# A nanobody at the active site of thioredoxin

The active-site face of bacterial thioredoxin poses a mixed chemical problem. An exposed tryptophan, prolines and other nonpolar groups lie among charged side chains and open stretches of backbone, so a binder must cover greasy surface while satisfying the polar groups it buries.

Target sequence: MASEKIQNLDNDSFDATVTEASTPVLVDFWAPWCGPCKAIAPILEELAGELDGKVSICKVDVDSNSELAGKFNIRAIPTILIFKGGEVVDQVVGMTSKADLSSKLQAQL

Starting nanobody: QLQLVESGGGLVQAGGSMRLSCAASRNIIDFTLGWHRQAPGKQRELVAKIYGTVTTYADSVKGRFTISRDNTKNTVYLQMNSLKVEDTAVYYCAALDLLTYLIYWGQGTQVTVSS

The predicted pose of the binder on its target:
């Protein structure tokens, strides 16, 4: 389903969306050629709907945003960073379950 | 722990053909392999990927480019036919390790298509 609740971020939008946010933000670092990245997309869509208003779920395409990916030392995809108060508070590398991500997000509420 | 080295780039006239090679420092059987390109002032984009025998192409190159691999030589290829000026870019070989999710990139090879 279309990602009306999921923002695609770049260098210009990252700070306003993530660093200055008052609620937790999950950022998925991904790429179009990455099969596992595509496999977690439906999970993120479900969580975005279920936690609407409580957290933000965003994506960064590392192919087009290599500087931003480098800033966070992203060397594997998918990599999920969870931010709170502008700081990374959790990280998930590779495949994971909806239950795991939901638990990690709710722990930050 | 995986090194990728591209070769085969250079200058070619529009309508021509060129084959790029990417030599890997070790066995690539458990990797998704791809070719990406970056034109001046543009974002890097996927051109083609291969996992096992399954291939995927960007719409802009479908029917003109073919990705293939030779696991005995630890090498992946990009055959580029009917080249256009718009294909001018640095071409990068990339590998995604499906066990560790680590990404590896080559240093790139320049392809210049003159009109």
């Amino acid at each position: 389903m279309a990602s009306e609740k999921i923002q695609n971020l770049d260098n210009d939008s990252f700070d306003a969306t993530v660093t200055e946010a008052s609620t937790p933000v999950l950022v998925d670092f991904w790429a179009p050629w990455c099969g596992p990245c595509k496999a977690i997309a439906p999970i993120l869509e479900e969580l975005a709907g279920e936690l609407d208003g409580k957290v933000s779920i965003c994506k960064v395409d590392v192919d087009s945003n290599s500087e931003l990916a480098g800033k966070f030392n992203i060397r594997a995809i998918p990599t999920i960073l969870i931010f709170k108060g502008g700081e990374v508070v959790d990280q998930v590398v590779g495949m994971t379950s909806k239950a795991d991500l939901s638990s990690k997000l709710q722990a930050q509420l | 722990q995986l090194q990728l080295v591209e070769s085969g780039g250079g200058l070619v006239q529009a309508g021509g053909s060129m084959r790029l090679s990417c030599a890997a420092s070790r066995n690539i059987i458990d990797f998704t392999l791809g070719w990406h390109r970056q034109a001046p002032g543009k974002q890097r984009e996927l051109v083609a990927k291969i996992y096992g025998t399954v291939t995927t192409y960007a719409d802009s190159v479908k029917g003109r480019f073919t990705i293939s691999r030779d696991n005995t030589k630890n090498t992946v290829y990009l055959q580029m036919n009917s080249l256009k000026v718009e294909d001018t870019a640095v071409y990068y070989c990339a590998a995604l390790d499906l066990l560790t999710y680590l990404i590896y990139w080559g240093q790139g090879t320049q392809v210049t298509v003159s009109s």

All structures and binding changes here are computed from modelled interfaces, not measured. Residues are numbered sequentially along each chain, without an antibody scheme. Each candidate is compared with the baseline, the best design up to that point.

## The CDR3 loop

Binder Y101 rests against target P36, G94 and M95, and its backbone hydrogen-bonds to that of target I77. For Y101I, in which direction does binding change, if at all?

Prediction: Downward; binding deteriorates sharply. The candidate has no reliable bound structure, so its contacts are unknown. A branched isoleucine may be a poor match for surface that a flat ring covers.

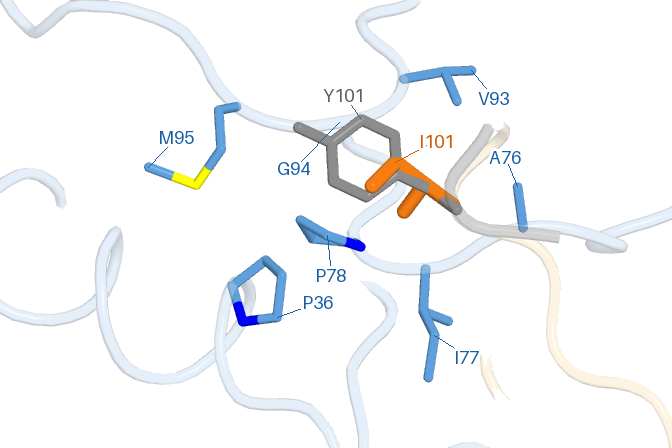
Y101I overlaid on the baseline pose, with the old side chain gray, the new one orange, and target residues including P36, I77, G94 and M95 blue. Throughout, dashed lines are the polar contacts of just the one model drawn; the text counts only contacts that most of the models share.

Next door, binder T100 only grazes target A76. If we make T100M, do we lose affinity?

Prediction: Yes, affinity falls, and the nanobody cannot be placed with confidence. So faint an original contact does not explain the loss, though threonine might help shape the loop.

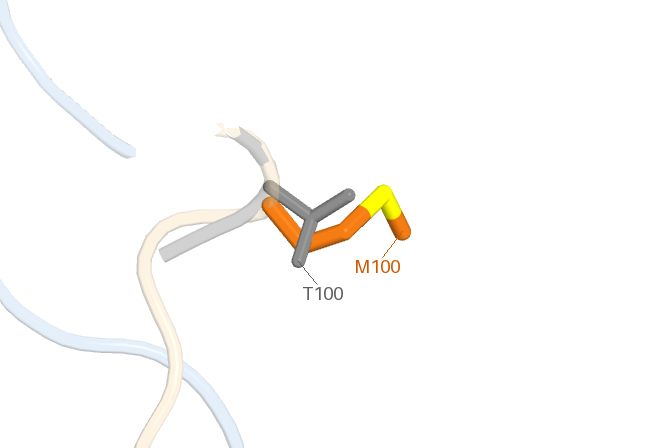
T100M overlaid on the baseline pose, with no target residue near enough to draw.

## CDR2 and CDR1

Binder Y51, in CDR2, has no consistent contact with the target. Does Y51E bind more tightly than the baseline?

Prediction: Yes, it binds more tightly, and Y51E is carried forward. The glutamate has no consistent target partner either. Elsewhere, binder L102 gains contact with target A76, while binder I103 loses its packing against target R75. These shifts offer no clear explanation, and the benefit may be indirect.

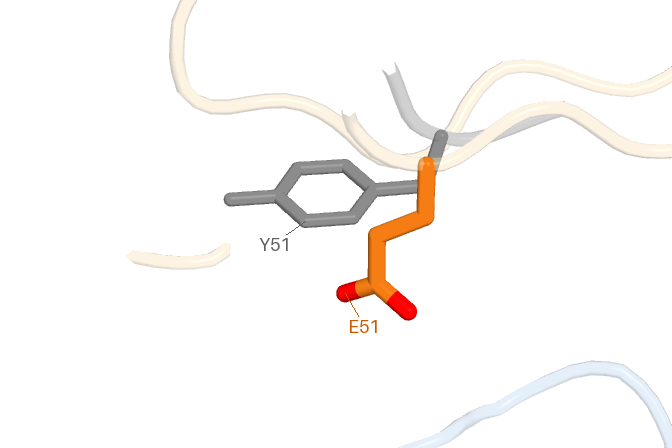
Y51E, with no target residue within drawing range.

Binder T32, in CDR1, sits against target W33, the exposed tryptophan. Is T32Y a good idea or a bad idea for binding?

Prediction: Bad idea; binding drops. The tyrosine meets target G35 and P36 instead of W33. Binder L96 also picks up target P36, and binder L102 leaves target A76. The ring is probably too large for threonine's place beside the tryptophan, and the new contacts do not appear to compensate.

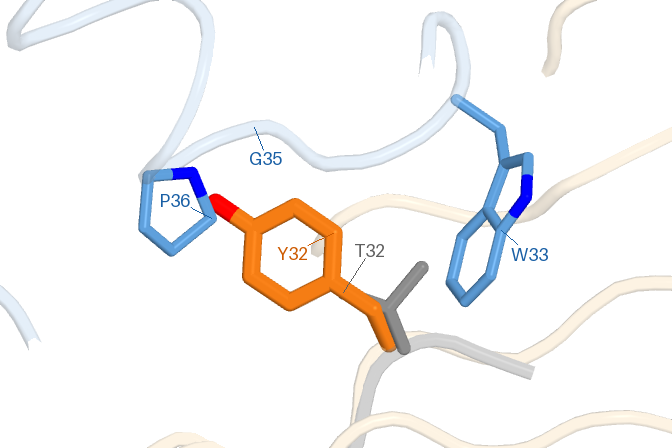
T32Y beside target W33, G35 and P36.

## CDR3 over the active site

Binder L96 lies against target W33 and C34. Which way, if either, does L96Q move binding?

Prediction: Downward, and by a large margin, with no dependable pose for the complex. Glutamine is close to leucine in size but ends in a polar amide. Burying that group against an indole ring and a sulfur would probably cost hydrogen bonds to water without replacing them.

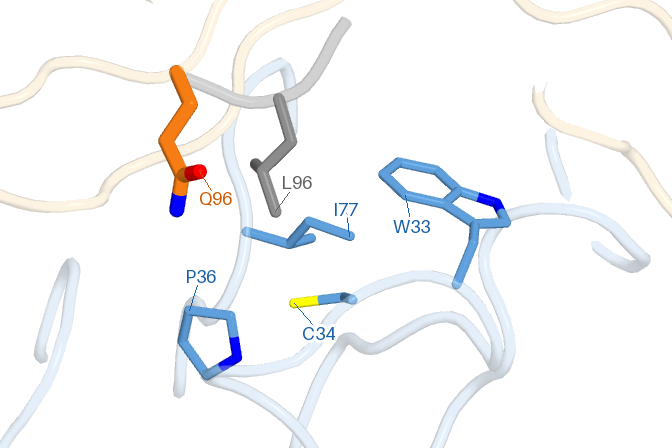
L96Q with target W33, C34, P36 and I77.

Binder Y101 spans target P36, G94 and M95 while pairing with the backbone of I77. If we make Y101L, do we lose affinity?

Prediction: Yes, affinity falls steeply. Leucine keeps the backbone hydrogen bond and still touches target P36 and G94, but it loses M95. This suggests that hydrophobicity alone is insufficient here, and that tyrosine's reach or flat shape matters.

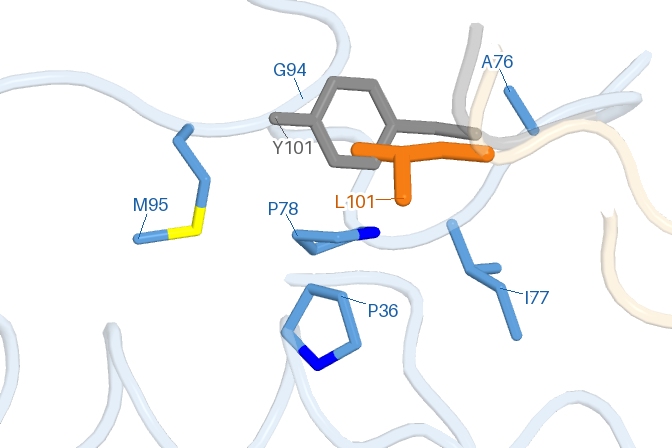
Y101L among target P36, I77, G94 and M95.

## Around target W33 and R75

Binder K49, in CDR2, leans on target W33 and hydrogen-bonds to its backbone, close to the positive charge of target K38. Does K49S bind more tightly than the baseline?

Prediction: Yes, binding is tighter, and K49S joins Y51E in the baseline. Serine only brushes target W33, and binder L102 loses target A76. However, framework H36 of the binder now packs against target D63, and binder R44 hydrogen-bonds to the backbone of target V62 and D63. Relief of charge repulsion, along with these framework contacts, plausibly outweighs what lysine provided.

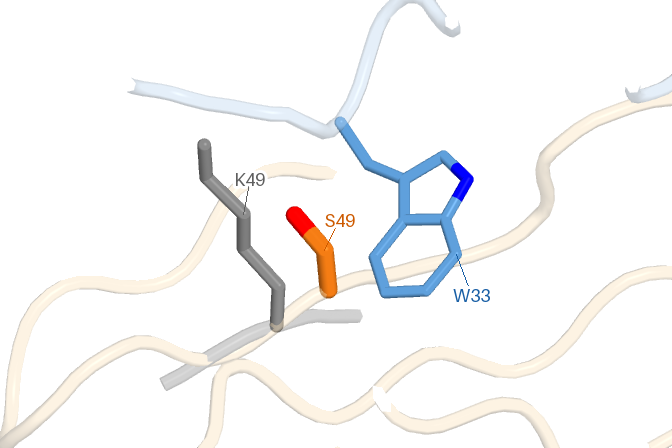
K49S next to target W33.

In CDR3, binder L102 lies along target R75. Is L102M a good or a bad idea for binding?

Prediction: Neither, really. Binding holds steady, and the baseline keeps leucine. Methionine makes the same contact, as might be expected of a flexible nonpolar chain of similar size.

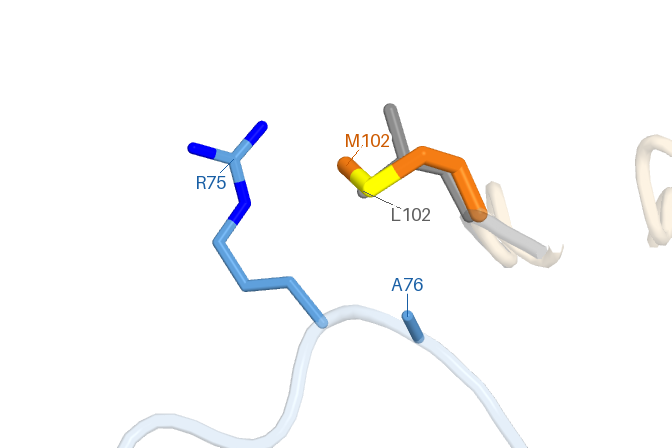
L102M beside target R75 and A76.

Binder A94, at the base of CDR3, touches target W33. For A94I, what is the direction of any change in binding?

Prediction: There is no directional change, so alanine stays. Isoleucine still meets target W33, but binder T32 loses that contact and binder R44 loses its hydrogen bonds to target V62 and D63. Any benefit from the larger side chain may be offset by these losses.

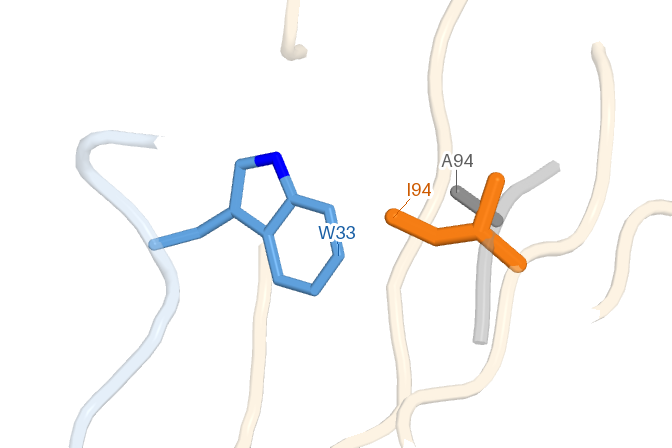
A94I against target W33.

L102V shortens the binder side chain that rests on target R75. Do we lose affinity?

Prediction: No, affinity is kept, though without a gain the edit is not adopted. Valine only skims target R75 and A76, which suggests that leucine's packing there contributes little.

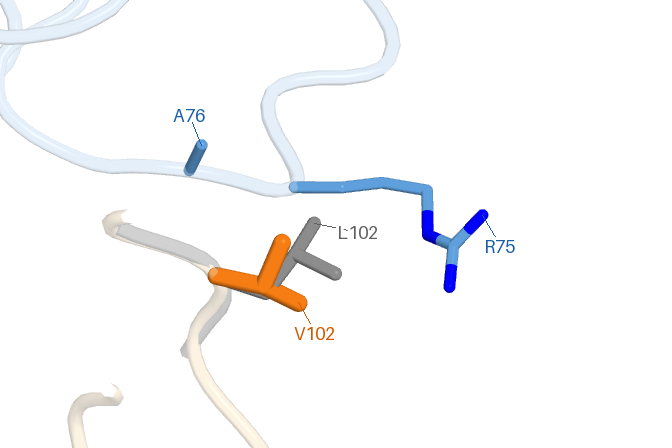
L102V with target R75 and A76.

T32L replaces the binder's small polar contact to target W33 with a larger nonpolar one. Does this candidate bind more tightly than the baseline?

Prediction: No; binding is weaker. Leucine still touches target W33, but binder H36 stops packing against target D63, and binder R44 loses its bonds to target V62 and D63. Extra bulk may shift the nanobody enough to loosen its framework contacts.

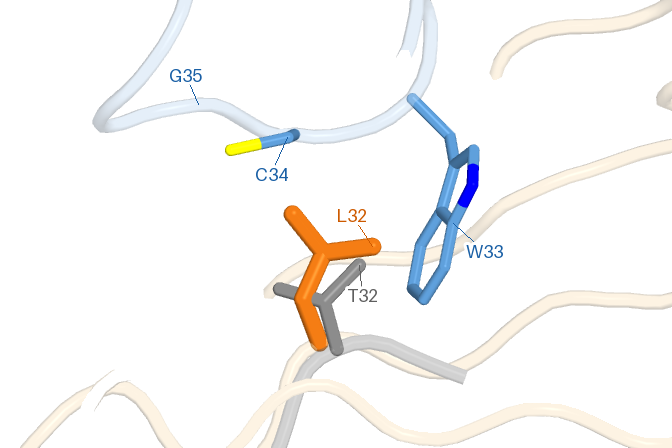
T32L near target W33, C34 and G35.

L102I keeps the size of the binder residue against target R75 but moves its branch nearer the backbone. Good idea or bad idea for binding?

Prediction: Neither; binding holds steady and the baseline stands. Isoleucine makes only glancing contact with target R75 and A76, so the exact shape of this side chain seems unimportant.

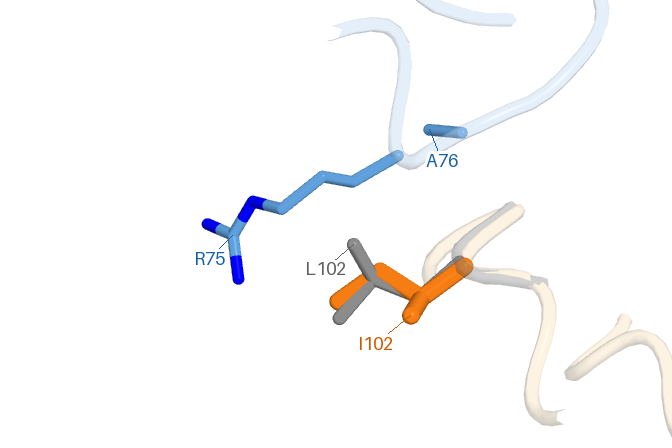
L102I alongside target R75 and A76.

L102E puts a negative charge where the binder's leucine meets positively charged target R75. In which direction, if any, does binding move?

Prediction: In neither direction, and leucine is retained. Glutamate hardly touches target R75 and A76, and no salt bridge appears. Opposite charges near solvent often gain little from being neighbours, because water already stabilizes both, and that may apply here.

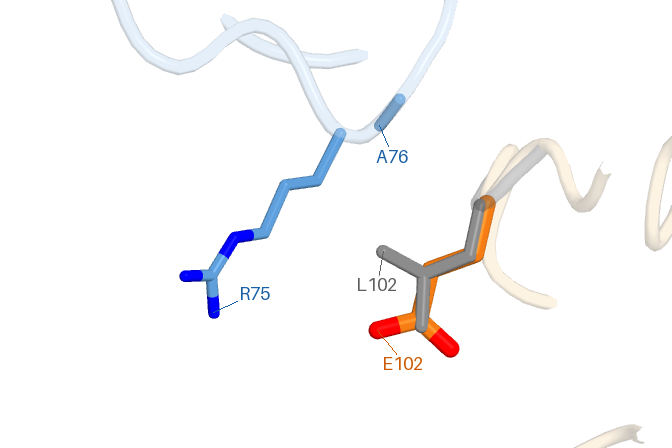
L102E near target R75 and A76.

L102W offers target R75 a broad aromatic ring in place of the binder's leucine. If we make this edit, do we lose affinity?

Prediction: No, affinity is about the same, and the baseline is unchanged. Tryptophan does lie against target R75. Its lack of advantage suggests a position at the rim, with room for bulk but little reward for it.

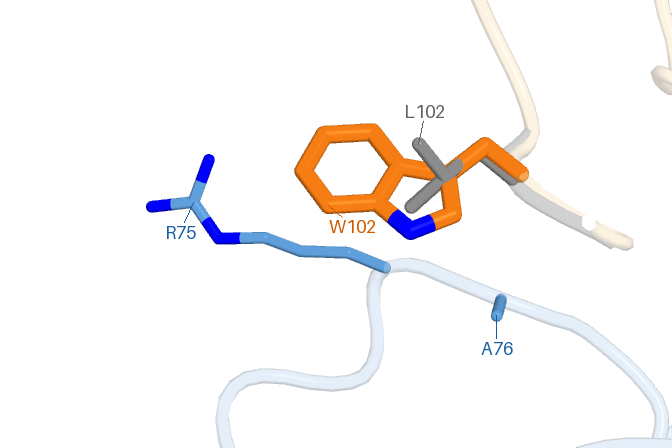
L102W next to target R75 and A76.

Binder T32 borders target W33, and T32R makes it long and positively charged. Does this candidate bind more tightly than the baseline?

Prediction: No; binding is far weaker, and no trustworthy pose emerges. Like tyrosine and leucine, arginine may simply be too large here. Its charge could add a penalty, but there are no reliable contacts to confirm that.

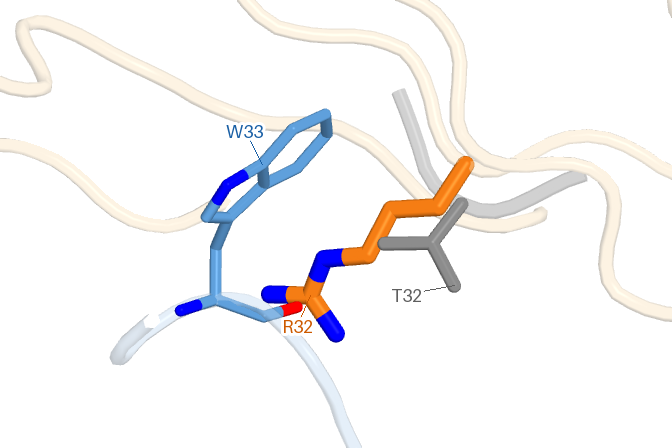
T32R beside target W33.

Binder G34, in CDR1, has no side chain and scarcely reaches target W33. Is G34H a good idea or a bad idea for binding?

Prediction: Bad idea; binding drops. Histidine packs against target W33, but binder T32 loses that ring, and binder H36 loses both its hydrogen bond and its packing with target D63. Glycine probably leaves room that the neighbouring contacts depend on.

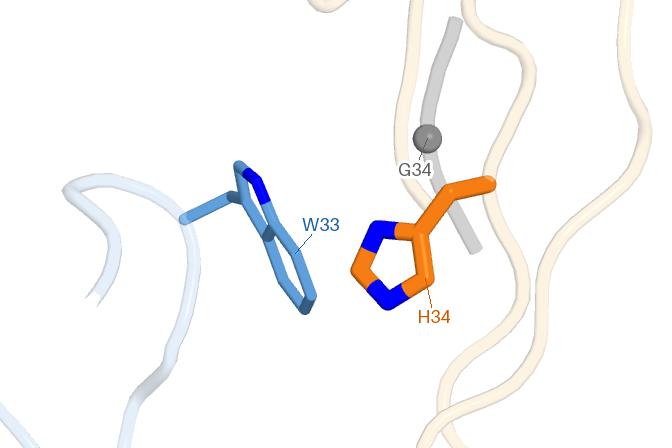
Binder edit G34H with target W33.

## Along target P36 and I77

Binder L98, in CDR3, rests on target P36. For L98W, which way does binding go, if it changes?

Prediction: Downward; binding deteriorates. Tryptophan touches target G35 as well as P36, and binder L102 gains target A76. The added contacts do not account for the decline, although the large ring may fit awkwardly at the start of this target helix.

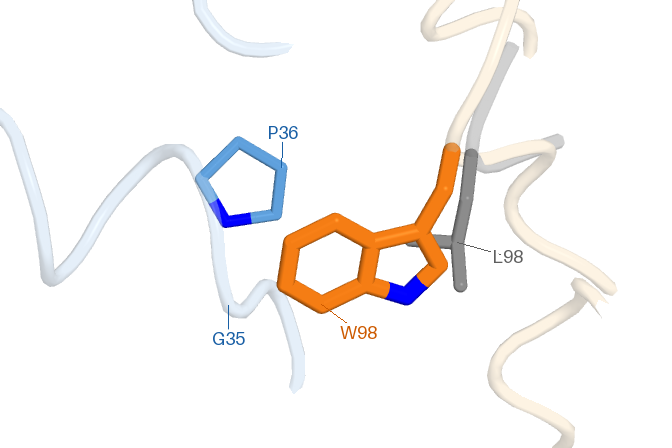
L98W by target G35 and P36.

Binder I103 contacts target W33 and I77, and its backbone hydrogen-bonds to that of target R75. If we make I103L, do we lose affinity?

Prediction: No, we gain it, and I103L enters the baseline. Leucine has the same partners and the same hydrogen bond, so the contacts alone do not explain the gain. Moving the branch outward may improve the fit between the two nonpolar target residues.

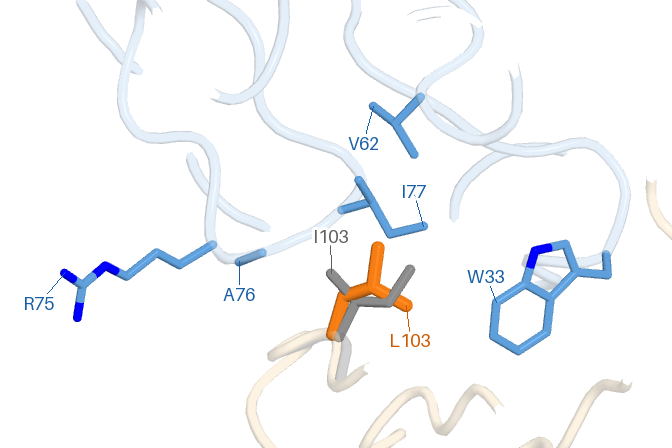
I103L among target W33, V62, R75, A76 and I77.

Y101G removes the binder ring that covers target P36, G94 and M95, at a position whose backbone pairs with target I77. Does it bind more tightly than the baseline?

Prediction: No; binding is weaker. Glycine keeps only the backbone bond. Binder H36 also loses its hydrogen bond to target W33, binder L98 leaves target P36, and binder L103 leaves target I77. The ring therefore seems to support neighbouring contacts as well as its own. Isoleucine and leucine bring larger predicted losses, but against different baselines, so glycine is not necessarily the better substitute.

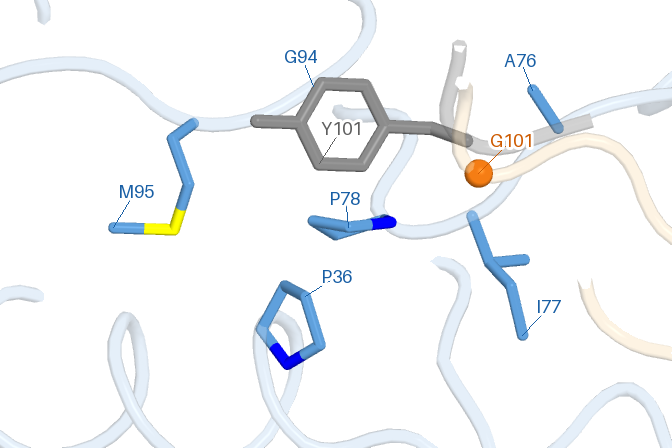
Y101G with target P36, I77, G94 and M95.

## The whole interface

The best design is Y51E + K49S + I103L. It is predicted to bind far better than the starting nanobody, and its interface is modelled with confidence.

Final sequence: QLQLVESGGGLVQAGGSMRLSCAASRNIIDFTLGWHRQAPGKQRELVASIEGTVTTYADSVKGRFTISRDNTKNTVYLQMNSLKVEDTAVYYCAALDLLTYLLYWGQGTQVTVSS

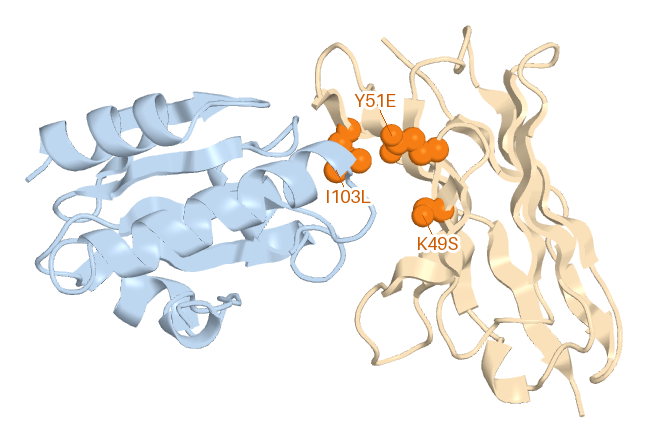
The final complex, with the target pale blue, the binder pale orange, and the side chains of Y51E + K49S + I103L as orange spheres.

The predictions favor a binder that surrounds target W33 without crowding it. Binder T32, H36, L46, A94, L96 and L103 all meet that residue. Leucine is preferred to glutamine at binder position 96 and to isoleucine at 103, while positions 32 and 34 do best left small. Over target P36, the preferred binder residues are leucine at 98 and tyrosine at 101, whose ring also reaches target G94 and M95.

Hydrogen bonds frame this nonpolar centre. The backbones of binder Y101 and L103 pair with target I77 and R75, binder H36 bonds to target W33 and D63, and binder R44 reaches the backbone of target V62 and D63. In the binder's CDR2, the predictions favor a small neutral serine at 49 and, for less clear reasons, glutamate at 51. Binder position 102 accepts every replacement tried.

On the binder, the predictions argue against positive charge near target K38, a polar amide at 96, methionine at 100, loss of the ring at 101, and extra bulk at 32, 34 or 98, even when that bulk adds contacts.